Nanobody design against a bacterial ParE-like toxin

The site on this type II toxin-antitoxin ParE-like toxin mixes greasy and charged chemistry. Leucine, valine and phenylalanine side chains lie among arginine, lysine and glutamate, beside a strand with exposed backbone. A binder has to cover the nonpolar surface without leaving the neighbouring polar groups short of partners. Nothing here is measured: the structures are predictions, and every outcome is inferred from them.

Target sequence: MRLLETAKFQRLRKRLKDRQEHDALKEAVLRILEDPSAGKKLKGEFKDLLSYRFQVRGRARRLIYKRDGDTITLLSFGPRQGVYK

Starting nanobody: QVQLQESGGGLVQAGGSLRLSCAASGRTSSLYAMGWFRKAPGKEREFVAAIFLSLDVAYYADSVKGRFAFSRDNAKNTVYLQMNSLKPEDTAVYYCVAILPSSYSVNEPSEVNYWGQGTQVTVSS

Backbone model:
């Protein structure tokens, strides 16, 4: 098992100030590690990516990741709008 | 350049608990992961658990999932393995391990960069 972060993912993660946001992100990553197929496959130009839904204080968030064999790459997270940029 | 010191092994009855500790010293700031492997007599070294240090997220072998819990003291460069509901098949020498970014794989013995001395865990039936 390899767990990688893109530069974008690292920037987004380091900008989190709120503990509930950090804890929710960690829980989402834990679920992906337990079941790498848990996310929904995206369509169109992002068809090689998966999106895992989670919540922070009732607000919807997405964790965008890629699975390639035994490697998981964390690409982005946040509100649905803009998460793919 | 990284030294690992395990403690907490011993003899315990089936169903019991033990807590392993591993203190890391030396050039620890660039580690990718820390974890645990074990070796039982007549078996190959096997992955038990690891923590990805950047995200502070643990990953477990299926055989220990739900029974073992990984934790970490951020201030002390120390990791812990809480082992509950122990079974005779958990009997092994447990090794603390550290992994550099160049390796990336946490569950392959050949990719481990640093091994501790090992601590014996014996679970009697």
């Amino acid at each position: 098992m390899r767990l990688l972060e893109t530069a974008k993912f690292q920037r987004l993660r380091k900008r989190l100030k709120d503990r509930q946001e950090h804890d929710a992100l960690k829980e989402a990553v834990l679920r992906i590690l337990e079941d790498p197929s848990a996310g929904k496959k995206l369509k169109g130009e992002f068809k090689d990516l998966l999106s895992y839904r989670f919540q922070v204080r009732g607000r919807a968030r997405r964790l965008i990741y890629k699975r390639d064999g035994d490697t998981i790459t964390l690409l982005s997270f946040g509100p649905r709008q803009g998460v793919y940029k | 350049q990284v030294q690992l010191q395990e403690s907490g092994g011993g003899l315990v009855q089936a169903g019991g608990s033990l807590r392993l500790s591993c203190a890391a010293s030396g050039r620890t700031s660039s580690l990718y992961a820390m974890g645990w492997f074990r070796k039982a007599p007549g078996k190959e070294r096997e992955f038990v658990a690891a923590i990805f240090l950047s995200l502070d997220v643990a990953y477990y072998a299926d055989s220990v999932k739900g029974r073992f819990a990984f934790s970490r003291d951020n201030a002390k460069n120390t990791v812990y393995l809480q082992m509950n509901s122990l079974k005779p098949e958990d009997t092994a020498v447990y090794y603390c391990v550290a992994i550099l970014p160049s390796s990336y794989s946490v569950n392959e013995p050949s990719e481990v960069n640093y091994w501790g001395q090992g601590t014996q865990v014996t679970v009697s039936s």

Numbering runs sequentially along each chain, not by an antibody scheme. Residues belong to the binder unless marked as the target's.

At the start, CDR2 lays Phe52, Leu55, Val57 and Tyr59 across a patch that includes target Leu3, Val29, Leu30 and Leu33, with polar contacts from Ser54 and Asp56. Tyr32 in CDR1, and Val106 and Asn107 in CDR3, hydrogen-bond to the target's N-terminal backbone. Each variant is compared with the parent sequence, the best design up to that point.

Variant 1. With S54D, A58M and S105Q, the design ranks far lower and has no reliable docked structure. Ser54 hydrogen-bonds to target Glu5 and Arg13 in the parent, so an aspartate there may be repelled by the glutamate. The other replacements enlarge residues at the margin of the interface, and their effects cannot be separated.

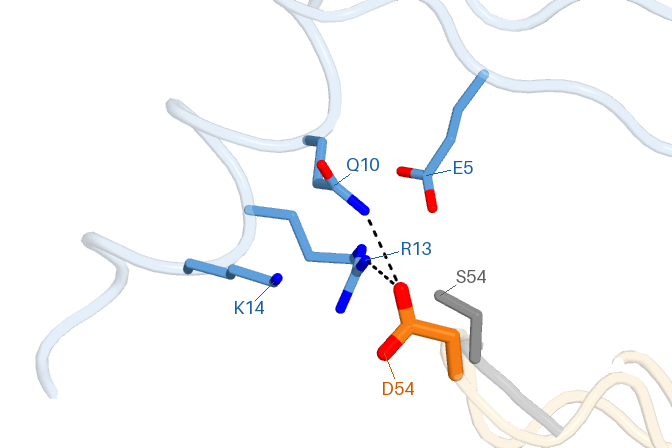
S54D with target Glu5, Gln10, Arg13 and Lys14; in the close-ups the old side chain is gray, the new one orange and the target's residues blue. In every panel, a dashed line is a polar contact in that particular model; a bond that most other predictions lack is treated as absent in the text.

Variant 2. Y32I, L55S and D56F together rank far worse, and the complex cannot be modelled with confidence. They remove the Tyr32 hydrogen bond to the backbone of target Leu3, the leucine resting on target Leu3, Glu5 and Arg13, and the salt bridge to target Lys26. Any of these losses could matter.

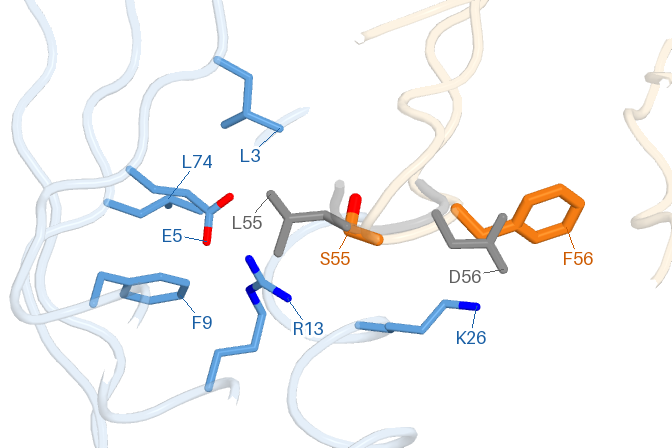
L55S and D56F, laid onto the earlier pose, with target Leu3, Phe9, Arg13 and Lys26.

Variant 3. The combination L55M, A58G and Y59Q is expected to be a much weaker binder, with its placement uncertain. Tyr59 covers target Met1 and Leu33 in the parent, which glutamine would probably do poorly. Methionine and glycine may also make CDR2 too flexible.

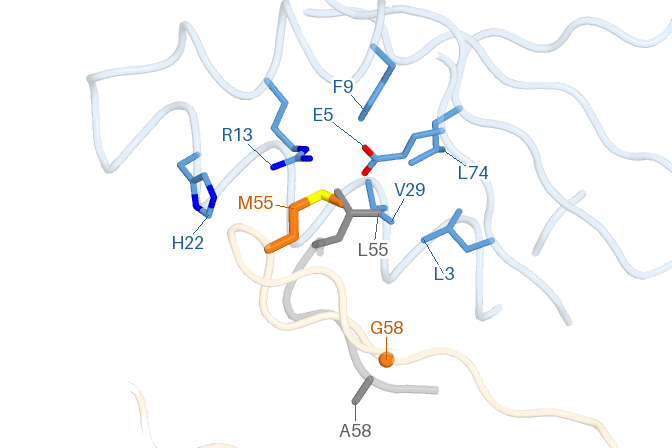
L55M and A58G with target Leu3, Phe9, Arg13 and Val29.

Variant 4. L55S, S105D and E111R rank far lower, again without a trustworthy pose. Ser105 only grazes target Met1 and Glu111 has no steady contact, so the loss of Leu55's nonpolar bulk is the likeliest cause, though it is not isolated.

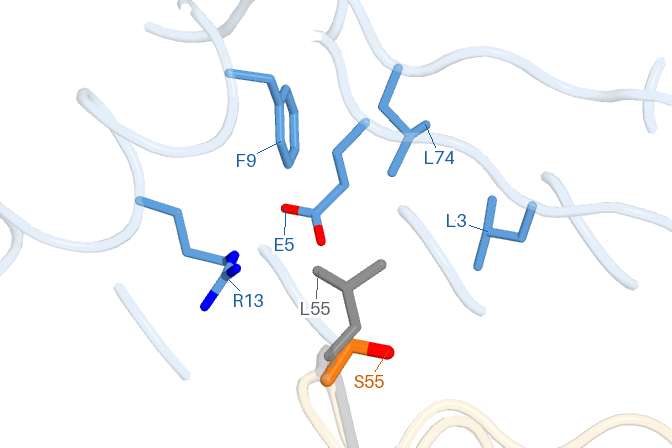
L55S, laid onto the earlier pose, with target Leu3, Glu5, Phe9 and Arg13.

Variant 5. A design carrying Y32Q, F52Y and Y59H ranks far worse and finds no convincing fit. All three parent rings meet the target around its Met1, Leu3 and Leu33. More polar side chains may suit this greasy surface poorly.

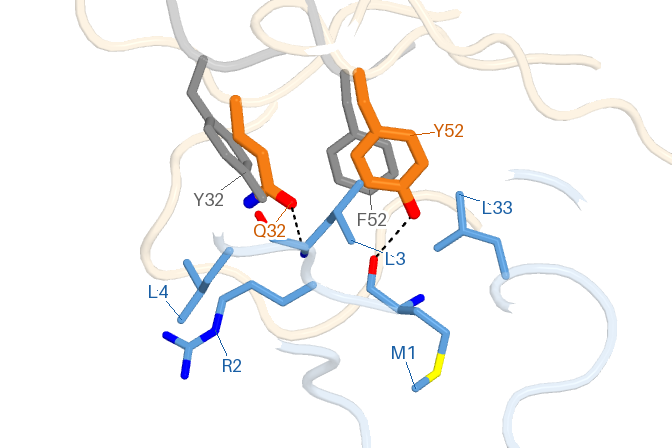
F52Y and Y32Q with target Met1, Leu3 and Leu33.

Variant 6. Y32P, L55F and S103D give a design predicted to bind far more weakly, with no dependable pose. Proline cannot supply Tyr32's hydrogen bond, and phenylalanine may crowd the space Leu55 fills. Ser103 only brushes target Arg2 in the parent. The starting design remains the parent sequence.

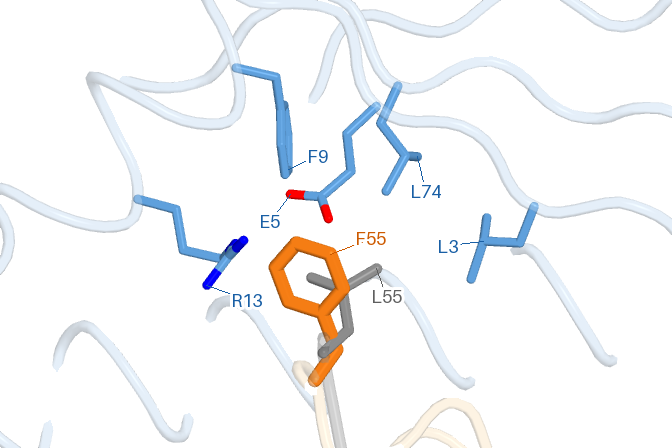
L55F, laid onto the earlier pose, with target Leu3, Phe9, Arg13 and Leu74.

Variant 7. Y104K ranks higher and becomes the parent sequence. In CDR3, Tyr104 lies against target Arg2, whereas the lysine hardly reaches it. The contacts do not explain the gain, but the ring is evidently dispensable.

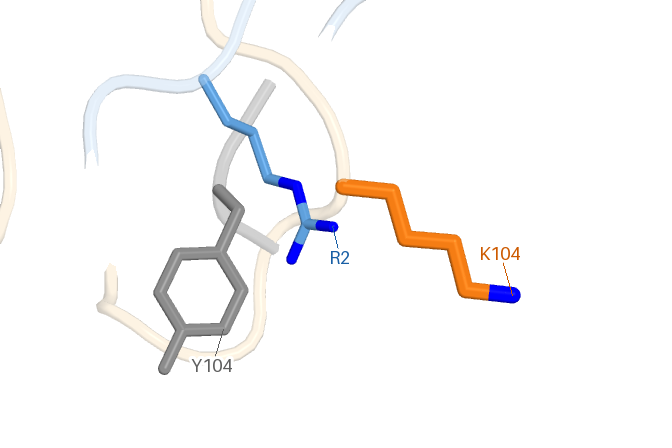
Y104K with target Arg2, the old binder laid onto the new pose.

Variant 8. F52R ranks far lower, leaving no credible model of the complex. Phe52 sits on target Leu3 and Leu33, and those side chains offer nothing to offset a buried charge. This single replacement suggests that the position needs to be nonpolar.

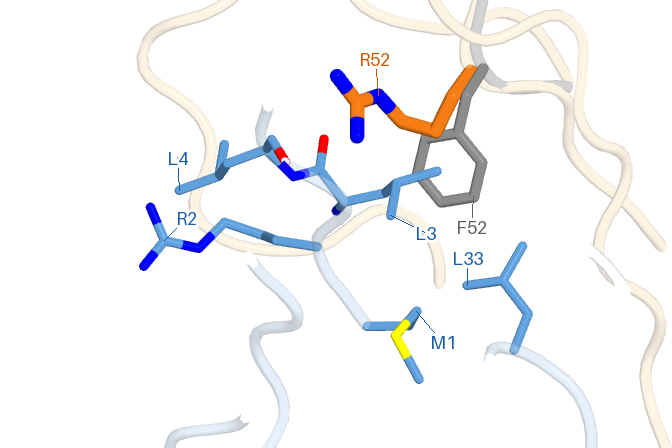
F52R, laid onto the earlier pose, with target Met1, Leu3 and Leu33.

Variant 9. With S54Y and L55I, the design is expected to be a stronger binder, and both are carried forward. Tyr54 gives up serine's side-chain hydrogen bonds to target Glu5 and Arg13 but keeps its backbone bond to the arginine. It also lies over target Leu3 and Glu5 and hydrogen-bonds to the Leu3 backbone. Ile55 leaves those two residues for target Phe9 while staying against Arg13, and Asp56 loses its backbone bond to target Lys26. The pair plausibly covers the nonpolar surface better, though neither can be credited alone.

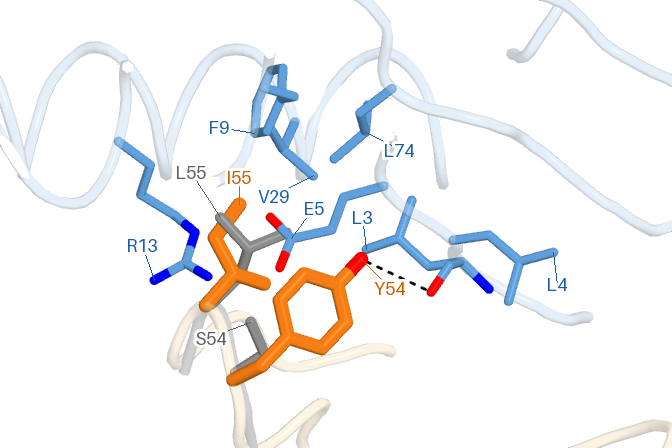
L55I and S54Y with target Leu3, Glu5, Phe9 and Arg13.

Variant 10. Y54R ranks worse. Arginine forms a salt bridge with target Glu5, and Lys65 gains contact with target Glu34, but the tyrosine's packing and its hydrogen bonds to target Leu3 and Arg13 disappear. An ion pair, probably exposed to water, seems not to repay those losses.

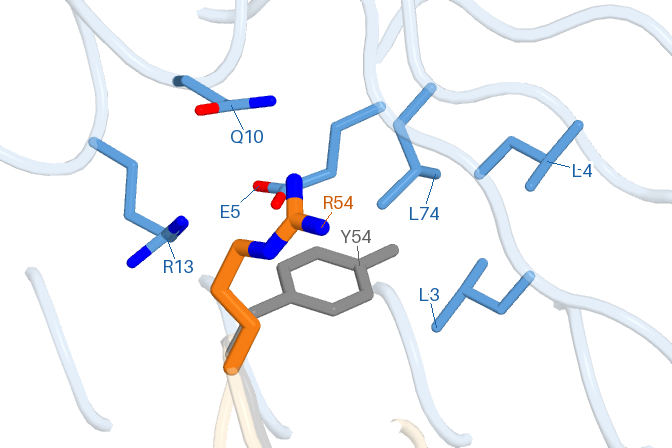
Y54R with target Leu3, Glu5 and Arg13.

Variant 11. Y54S, I55V and S103G rank about level with the parent sequence, which is kept. Ser54 hydrogen-bonds to target Glu5 and retains the backbone bond to target Arg13, while Val55 only skims its surroundings. Gly103 gains a backbone bond to target Arg2, Asp56 recovers one to target Lys26, and Phe52 and Val57 reach target Met1 and Leu33 respectively. These gains may balance the lost bulk.

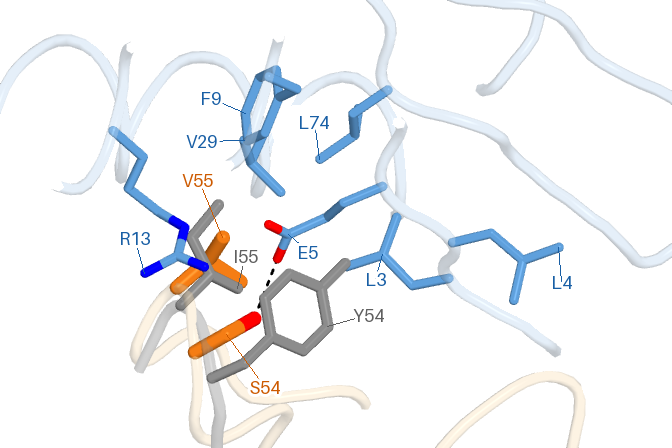
I55V and Y54S with target Leu3, Glu5, Phe9 and Arg13.

Variant 12. The replacements Y32F, Y54L and V106H rank far lower, and the docking becomes unreliable. Both hydroxyls that bond to the backbone of target Leu3 are removed. Histidine could in principle keep Val106's backbone pairing with target Met1, but its bulk may disturb it. No single cause is established.

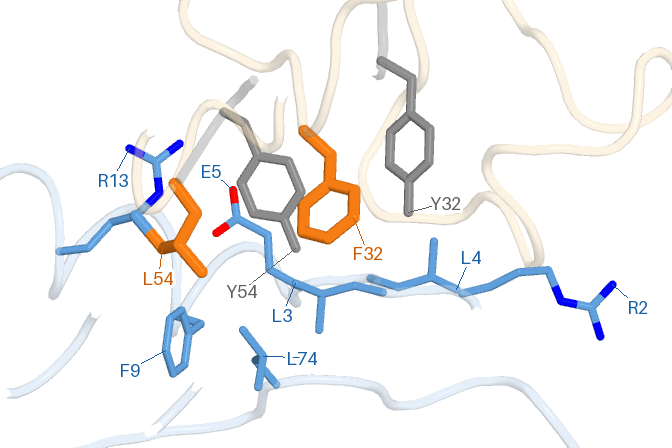
Y54L and Y32F with target Arg2, Leu3 and Glu5.

Variant 13. L100G, S103Q and P109A rank better, and all three enter the parent sequence. Where Ser103 only brushes target Arg2, the longer Gln103 rests against target Leu4, extending coverage of the strand. Positions 100 and 109 have no steady contact before or after, so any contribution from them may come through the shape of CDR3.

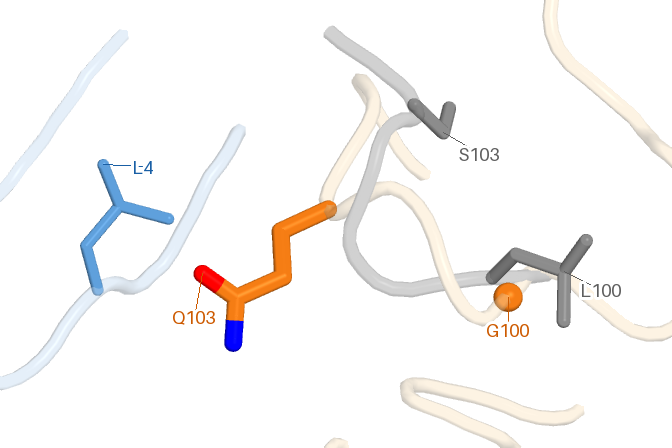
S103Q and L100G with target Leu4, the old binder laid onto the new pose.

Variant 14. I55K is expected to be a far weaker binder. Ile55 nestles against target Phe9, Arg13 and Val29, whereas lysine holds no steady contact and the nanobody docks differently. A positive charge probably fits badly in a nonpolar recess bordered by arginine.

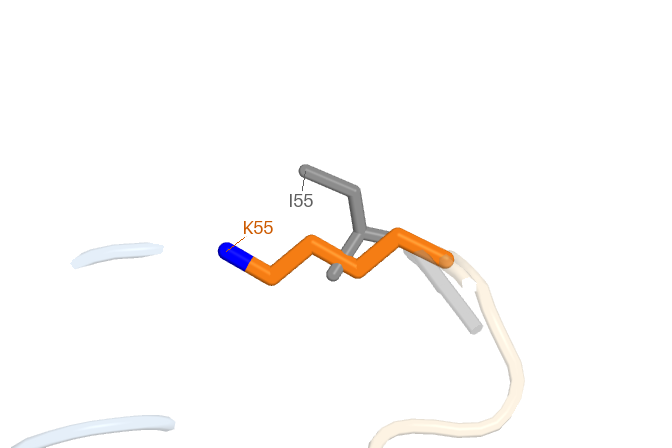
I55K, with the old binder laid onto the new pose and no target residue near enough to draw.

Variant 15. Y54F and S105N leave the ranking essentially unchanged and are not adopted. Phe54 loses the hydrogen bond to target Leu3, but keeps the packing and the backbone bond to target Arg13 and adds contact with target Leu74. Asn105 turns glancing contacts into hydrogen bonds with target Asp70 and the Met1 backbone, and both it and Phe52 lie against that methionine. Either the Tyr54 hydroxyl matters little or these gains compensate.

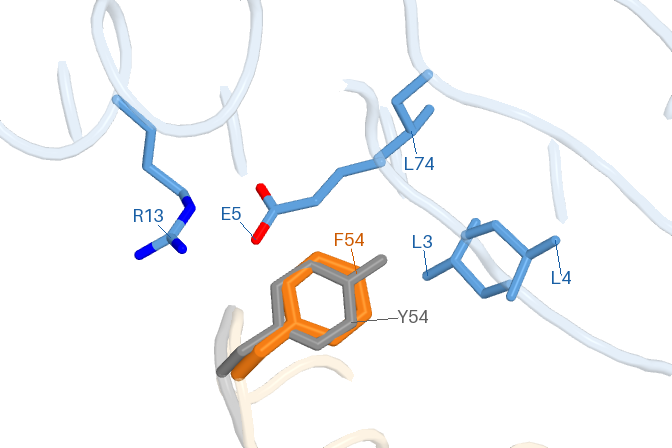
Y54F with target Leu3, Glu5, Arg13 and Leu74.

Variant 16. F52R, now on the current parent sequence, ranks far worse. Arginine leaves target Leu33, stays against target Leu3 and bonds to its backbone, and forms a salt bridge with target Glu5. The nanobody shifts: Tyr32 and Tyr54 lose their bonds to target Leu3 and move toward target Lys14. Satisfying the charge appears to pull the surrounding interface out of register.

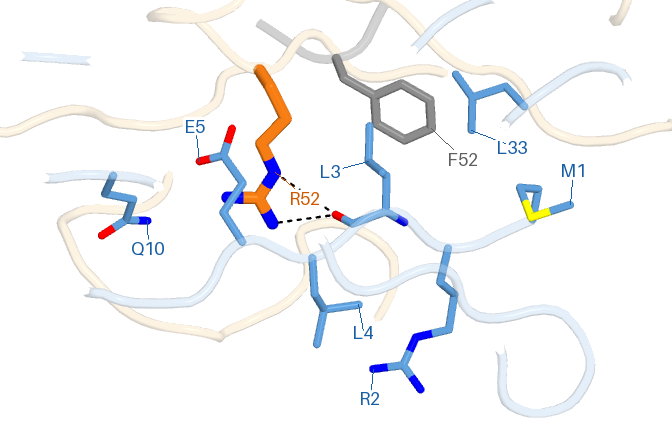
F52R with target Leu3, Glu5 and Leu33.

Variant 17. With F52E and D56N, the design ranks far lower and has no well-defined pose. Glutamate puts a charge where Phe52 meets target Leu3 and Leu33, and asparagine cannot keep the salt bridge to target Lys26. This fits the arginine results at position 52, although both replacements may contribute.

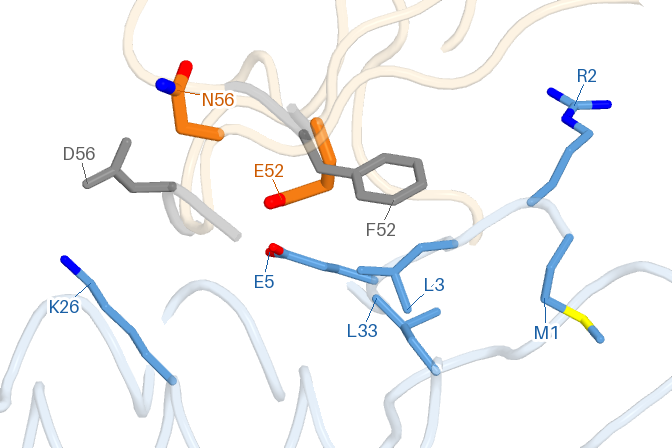
F52E and D56N with target Leu3, Lys26 and Leu33.

The best design is variant 13, which carries S54Y, L55I, L100G, S103Q, Y104K and P109A. It ranks far higher than the start, and its interface is predicted with confidence.

Final sequence: QVQLQESGGGLVQAGGSLRLSCAASGRTSSLYAMGWFRKAPGKEREFVAAIFLYIDVAYYADSVKGRFAFSRDNAKNTVYLQMNSLKPEDTAVYYCVAIGPSQKSVNEASEVNYWGQGTQVTVSS

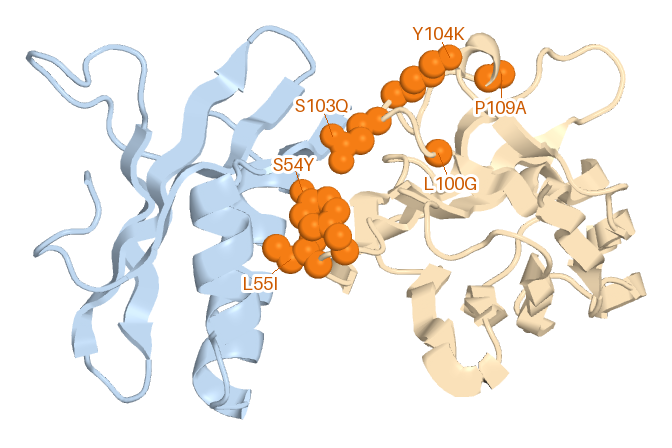
The final complex, with the target pale blue, the binder pale orange and side chains that differ from the start as orange spheres.

The predictions favor a nonpolar CDR2 core: phenylalanine at 52 on target Leu3 and Leu33, and a branched aliphatic residue such as isoleucine at 55 against target Phe9, Arg13 and Val29. Val57 and Tyr59 complete the cover. Position 54 suits tyrosine, with phenylalanine or serine tolerated alongside other replacements, and all three keep the backbone bond to target Arg13.

Around this core, the favored designs retain Asp56 paired with target Lys26, and Tyr32, Val106 and Asn107 bonded to the target's N-terminal backbone, though none is tested alone. CDR3 has more latitude, accepting glutamine at 103 beside target Leu4 and lysine at 104. The predictions argue against charge at 52, 54 and 55, even where it gains a salt bridge to target Glu5.